User: Here are a bacterial riboflavin synthase and a nanobody designed against it.

Target: MFTGIVEEVCKITDIDNTNRGYKLHIEFPQFLNNLKIGDSISINGTCLTIENIIDSVYTFSLSPETLKITTLKNYKNNDFVNIETPLTINKFVSGHIVNGHIDCKAKLINIEKDINSWKIELKIDQNFTKYIIPKGCICIDGVSLTVNSINNNIFDVMIIPHTFSNTIIQYYKNDIEVNIEVDMLLKHLEKMKND

Starting nanobody: QVQLQESGGGLVQAGGSLRLSCAASGRTDSLNAVGWFRQAPGKEREFVAAVFSANGFTYYADSVKGRFTISRDNAKNTVFLQMNSLKPEDTAVYYCAGLARFRPILEPENYDYWGKGTQVTVSS

Modelled complex:
Amino acid sequence: MFTGIVEEVCKITDIDNTNRGYKLHIEFPQFLNNLKIGDSISINGTCLTIENIIDSVYTFSLSPETLKITTLKNYKNNDFVNIETPLTINKFVSGHIVNGHIDCKAKLINIEKDINSWKIELKIDQNFTKYIIPKGCICIDGVSLTVNSINNNIFDVMIIPHTFSNTIIQYYKNDIEVNIEVDMLLKHLEKMKND
Amino acid sequence: QVQLQESGGGLVQAGGSLRLSCAASGRTDSLNAVGWFRQAPGKEREFVAAVFSANGFTYYADSVKGRFTISRDNAKNTVFLQMNSLKPEDTAVYYCAGLARFRPILEPENYDYWGKGTQVTVSS
């Protein structure tokens, strides 16, 4: 489990797509040197397991399901990704509880500066709009954010300078896709309502 | 490594204008943002403005918003700070700073590279 608070932005150094599978290689900074093979890492909000470590380069295997549901199949060498390590008893939950299981992708319709922040508008599959509530939580590429408003299947969030400078959001442009995890609390409430 | 060199400081009357330049050299493609900070005598270094490398978005301190404009010439690896409607309280040493990591832009301790500074003095 994660919090949706990005701890570091790391660079993809290599991508293998061979008969041995689809693998992602990422260079990690020295302060993450206590990570081990088998540990889970959130990569742009996708929970992946460390398969190998060579020097500062960490390797992750991508399942066919992960490639289908997430943006990870579109990544290239030298792209940057948001990184978060798992919850521990010593970790403060400043965002919300995030599983690292991407529900869908959303398309960025617009990004613009609004006074002291950036407004991002996103188009999401209609099937997920029931989980998007004004002032509710949503995780976008591993970043815990508060929904400002929703109209039909387009919602918006406001990005403050701290988040903008600490994450890959500063690279966002119109027409890109981003990973979405809806708030698991709202999914549970819907399940209870239908029971 | 990145080297930053400021220029364009000087003495100006209140209400006047100055344009500061920050020339960057070295591994400038490693910078995520370039910021301007200022330090008045006896005060802490404070944020003035920044421009992000990836998309050119800008951010300004409230005290300079509407008066100062930060801009970037990628061909020359130079960032400019156009300072209009200058006030005596704008008097300070102005520093150019480079942010190479993904860190908050408002805190000077997050910036990896610093220029030597250029003096701006606004007389009443």

How does the nanobody sit?

Advisor: Every structure and binding outcome here is a prediction, with no measurement behind it. Numbering runs sequentially along each chain, not by an antibody scheme.

In CDR2, Phe52 and Phe57 lie against target Trp118 and Phe164, and the Thr58 backbone hydrogen-bonds to target Lys113. In CDR3, Phe102 nestles between target Val9, Phe80 and the stretch from Asn166 to Tyr171, while Arg103 forms a salt bridge with target Glu8. CDR1 reaches target Tyr171 through Asn32.

User: Binder Asn55 hydrogen-bonds to the backbone of target Gln170. Which way does N55H shift affinity?

Advisor: Downward; predicted affinity drops. The mutant has no reliable pose. The larger ring may not fit the loop's present surroundings. The starting design remains the running best.

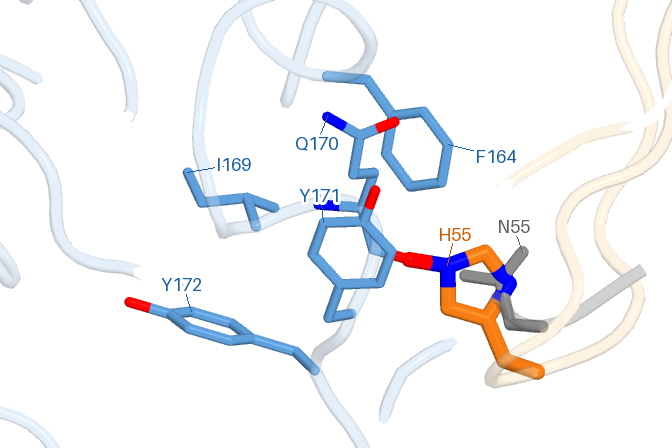
N55H near target Gln170 and Tyr171, with the old side chain gray, the new one orange and target residues blue. Each close-up shows one of several predicted models, with close polar atoms joined by dashes; only those that persist from model to model count as bonds in the text.

User: Binder Phe57 rests on target Ile111, Trp118 and Phe164, and Pro104 on target Asn166. How does F57Y/P104D rank against the running best?

Advisor: Above it in predicted binding, so both swaps stay. Tyr57 keeps that packing and hydrogen-bonds to the Ile111 backbone. Asp104 hydrogen-bonds to target His162 and Asn166, though binder Phe102 loses touch with target Thr167. The added polar contacts probably help, but neither swap can take sole credit.

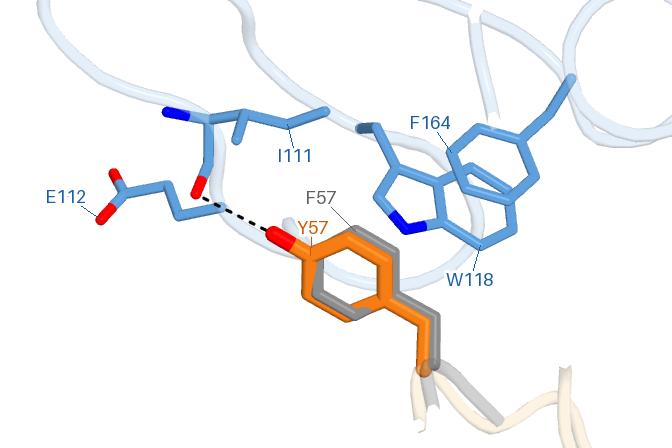
F57Y beside target Ile111, Trp118 and Phe164.

User: Binder Tyr59 lies against target Asn116 and Pro161. Does the Y59M mutant bind less well?

Advisor: No, it is predicted to bind better, and Met59 is carried forward. It keeps Pro161 and trades Asn116 for target Trp118. A flexible, nonpolar chain plausibly fits this hydrophobic patch more closely.

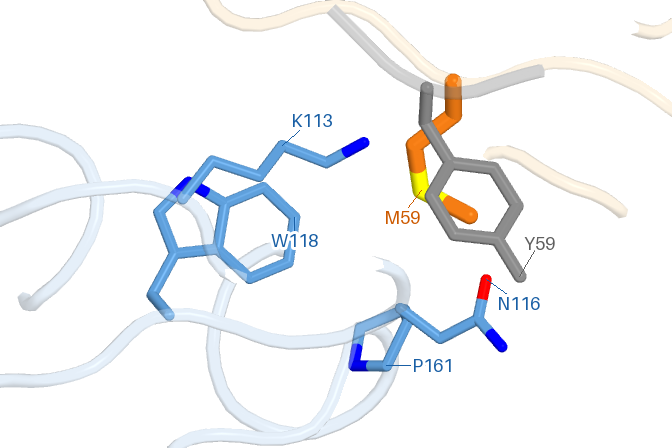
Y59M among target Asn116, Trp118 and Pro161.

User: Binder Asn32 hydrogen-bonds to target Tyr171. Is N32S neutral for binding?

Advisor: No, it is predicted to be strongly detrimental and is dropped. Ser32 only grazes target Gln170. Elsewhere, binder Tyr57 and Arg103 each lose a hydrogen bond to the target backbone, and Asp104 stops packing against target His162. Serine may be too small here, letting the interface shift.

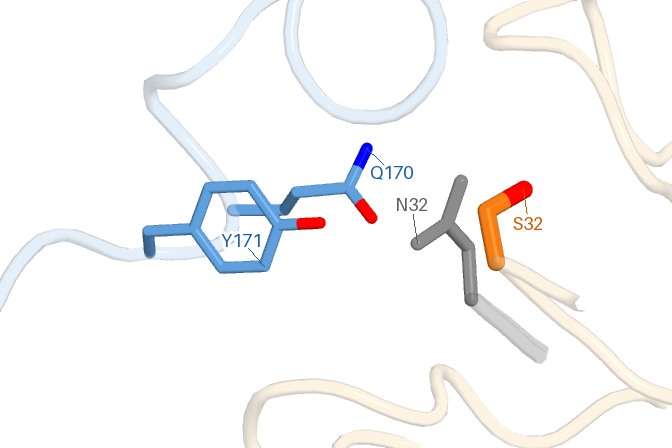
N32S near target Gln170 and Tyr171.

User: Binder Phe52 touches target Trp118, Phe164 and Ser165. Arg103 pairs with target Glu8 and bonds to Ser165 through its backbone. Where does F52M/R103Y move affinity?

Advisor: Sharply downward in the prediction, so neither swap stays. No convincing pose emerges. Losing the ring, the charge or both could be responsible.

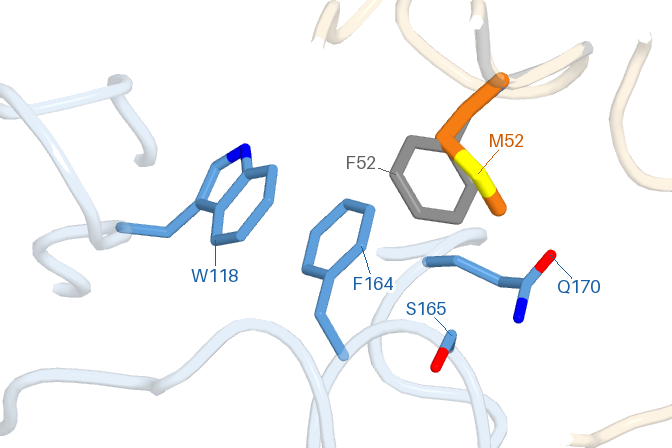
F52M overlaid on the earlier pose, with target Trp118, Phe164 and Ser165.

User: Binder Phe102 contacts target Val9, Phe80, Asn166, Thr167, Gln170 and Tyr171. Where does F102Y rank?

Advisor: Far below the running best in predicted binding, so Phe102 stays. The mutant cannot be placed with confidence. The site is probably too snug for an added hydroxyl, which is also costly to bury without a partner.

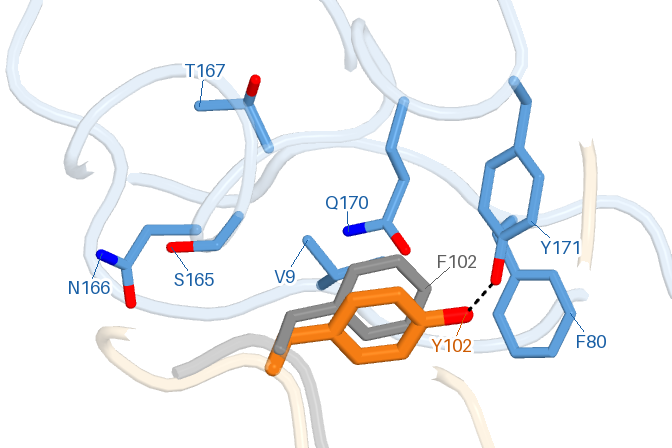
F102Y among target Val9, Phe80, Asn166 and Tyr171.

User: Binder Asp104 hydrogen-bonds to target His162 and Asn166. Does D104N bind less well?

Advisor: Yes, much less well by prediction, and it is discarded. Its pose is uncertain. Asparagine has nearly the same shape but loses the charge and turns an acceptor into a donor, which suggests these target residues favor a carboxylate.

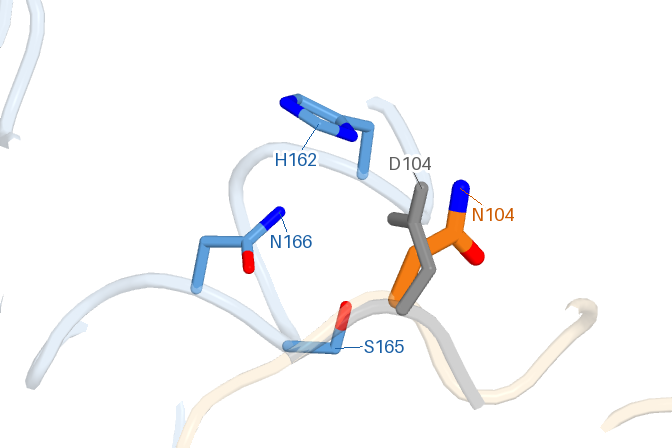
D104N beside target His162 and Asn166.

User: Binder Ala33 has no lasting contact with the target. Is A33S neutral?

Advisor: No, it is predicted to be beneficial and joins the running best. Ser33 makes no lasting contact either, so the interface doesn't explain the gain. An effect on loop shape is possible.

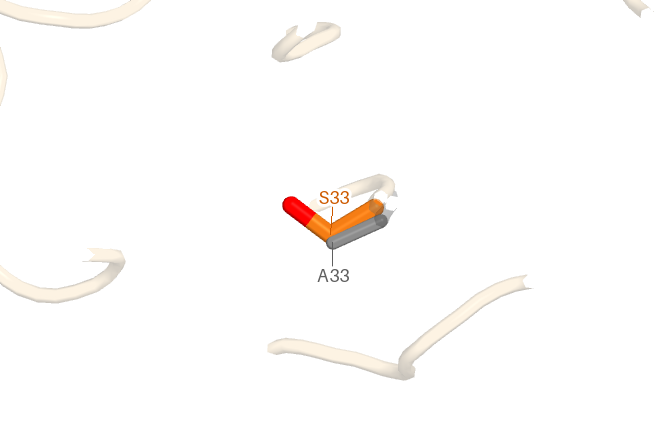
A33S, with no target residue close enough to draw.

User: Binder Asn32 bonds to target Tyr171, Ser53 has no stable contact, and Asn55 bonds to the target's Gln170 backbone. Which way does N32L/S53L/N55H shift affinity?

Advisor: Upward; predicted affinity rises, and all three swaps are kept. His55 hydrogen-bonds to the backbone of target Tyr171 and Tyr172 and leans on Tyr171 and Lys173. Leu32 just brushes Gln170 and Tyr171, Leu53 makes no stable contact, and binder Arg103 loses its backbone bonds to target Ser165.

His55 makes the clearest new contacts, yet N55H alone lowered predicted affinity in the starting design. The leucines or the earlier swaps may position it differently, so the gain belongs to the combination.

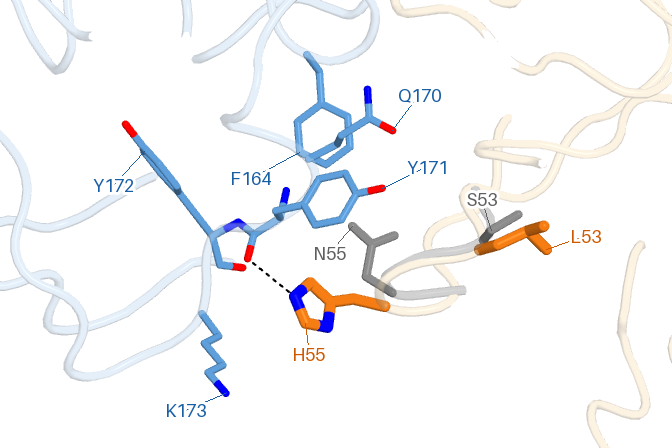
N55H and S53L near target Tyr171, Tyr172 and Lys173.

User: Binder Tyr57 now rests on target Lys113, Trp118 and Phe164. How does Y57L rank?

Advisor: Far below the running best in predicted binding, so Tyr57 stays. Leu57 touches the same residues, and binder His55 gains a bond to the target's Gln170 backbone. But binder Thr58 loses its bond to Lys113, and Asp104 its bond to target Asn166. A flat ring probably seats the loop better than a branched chain.

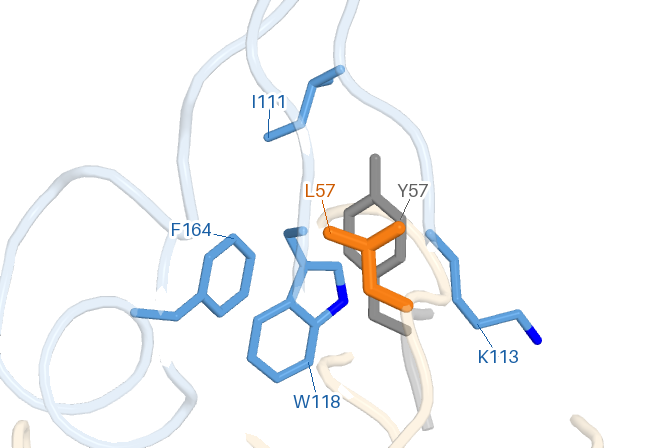
Y57L against target Lys113, Trp118 and Phe164.

User: Binder Phe52 now contacts target Trp118, Phe164, Ser165 and Gln170. Does F52S bind less well?

Advisor: Yes, predicted binding is far weaker, and the swap is rejected. There is no trustworthy pose. Serine would likely leave a gap against the target's aromatic rings.

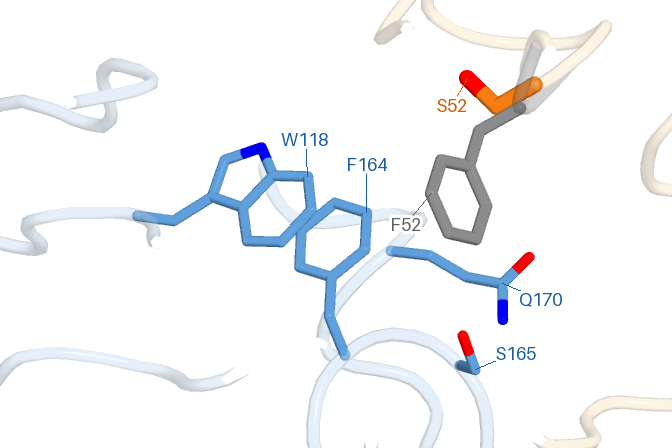
F52S overlaid on the earlier pose, with target Trp118, Phe164, Ser165 and Gln170.

User: Binder Arg103 still has its salt bridge to target Glu8. Is R103W neutral?

Advisor: No, it is predicted to be highly detrimental, so Arg103 stays. The mutant finds no dependable pose. Tryptophan cannot form the salt bridge, and its broad, rigid ring may crowd this polar spot.

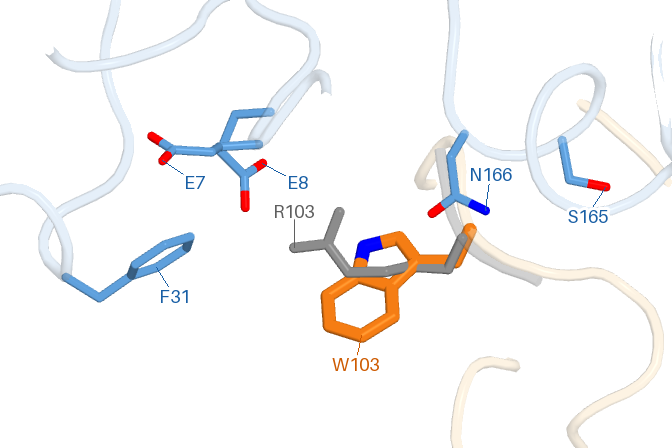
R103W overlaid on the earlier pose, near target Glu8, Phe31 and Ser165.

User: Binder Phe52 and Tyr57 share target Trp118 and Phe164, and Arg103 pairs with target Glu8. Which way does F52Y/Y57F/R103H move affinity?

Advisor: Neither way; predicted affinity is about the same, and the running best stands. Tyr52 keeps its packing and hydrogen-bonds to target Ser165. Phe57 keeps its own and adds target Ile111. His103 lacks the salt bridge but makes a backbone-to-backbone bond with Ser165. Gains may offset losses, but the salt bridge appears dispensable in this combination.

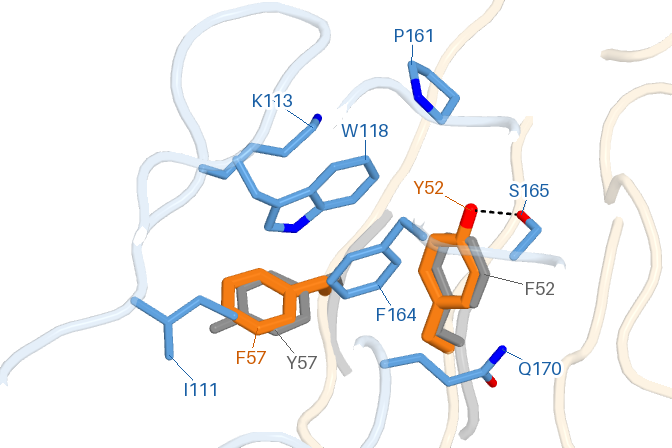
F52Y and Y57F around target Ile111, Trp118, Phe164 and Ser165.

User: Binder Tyr57 lies on target Lys113, Trp118 and Phe164, Phe102 sits by target Val9 and Phe80, and Arg103 pairs with target Glu8. Where does Y57E/F102L/R103K rank?

Advisor: Far below the running best in predicted binding, and none of it is kept. The pose is unresolved. Lysine preserves the charge, so the lost rings are plausible causes, though no single swap can be blamed.

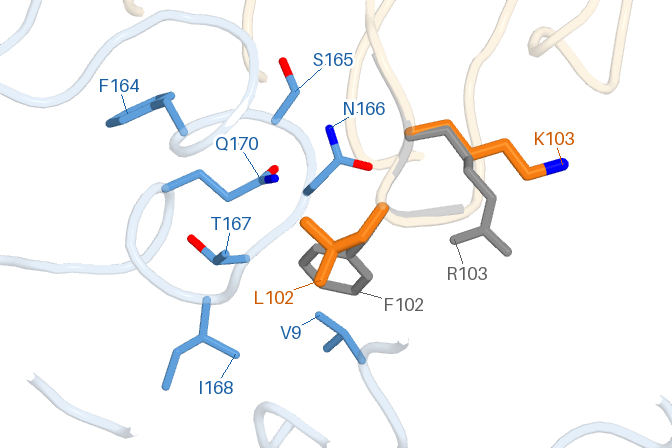
F102L and R103K overlaid on the earlier pose, near target Val9, Ser165 and Asn166.

User: Binder Tyr57 has those same contacts, and Ile105 only skims target Ser165. Does Y57W/I105V bind less well?

Advisor: No, it is predicted to bind about as well, leaving the running best unchanged. Trp57 keeps the packing and extends to target Ile111 and Glu112, while Val105 still skims Ser165. Binder His55 loses its bond to the target's Tyr172 backbone. A larger ring seems to fit, with no net gain for the pair.

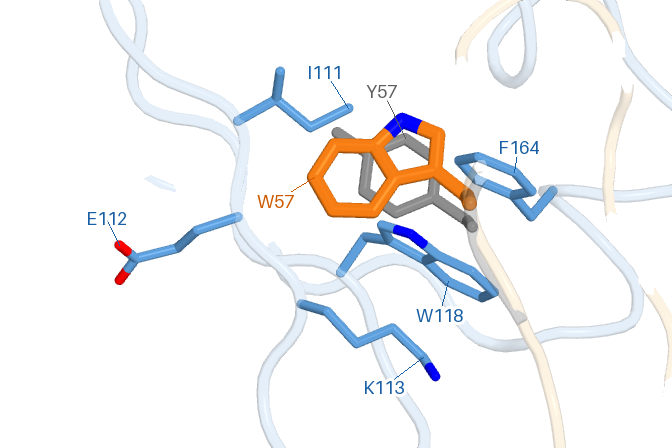
Y57W beside target Ile111, Glu112, Lys113, Trp118 and Phe164.

User: Which design is best overall?

Advisor: The one carrying N32L/A33S/S53L/N55H/F57Y/Y59M/P104D. It is predicted to bind far better than the starting design, with a confidently modelled interface.

Final nanobody: QVQLQESGGGLVQAGGSLRLSCAASGRTDSLLSVGWFRQAPGKEREFVAAVFLAHGYTMYADSVKGRFTISRDNAKNTVFLQMNSLKPEDTAVYYCAGLARFRDILEPENYDYWGKGTQVTVSS

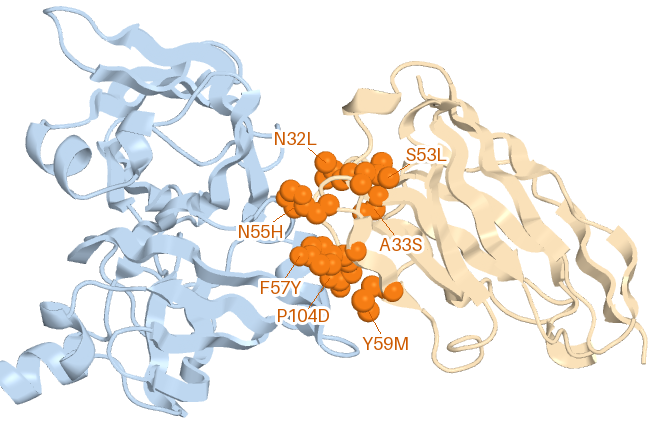
The final complex, with the target pale blue, the binder pale orange and side chains that differ from the start as orange spheres.

User: What does this target want from a binder?

Advisor: The predictions favor aromatic rings at binder positions 52 and 57, against target Trp118 and Phe164, with methionine alongside at 59. Phe or Tyr appears workable at 52, and Phe, Tyr or Trp at 57. They favor phenylalanine at 102, by target Val9 and Phe80, and aspartate at 104, facing target His162 and Asn166.

Arginine at 103 suits target Glu8, although histidine is tolerated in one combination. Histidine at 55 engages the target's Tyr171 and Tyr172 backbone, but is favored only in the later design containing Leu32 and Leu53. Ser33 is favored without a lasting contact.

The predictions argue against serine at 32 or 52, leucine at 57 and tryptophan at 103. Even conservative-looking swaps, tyrosine at 102 and asparagine at 104, carry a large predicted cost.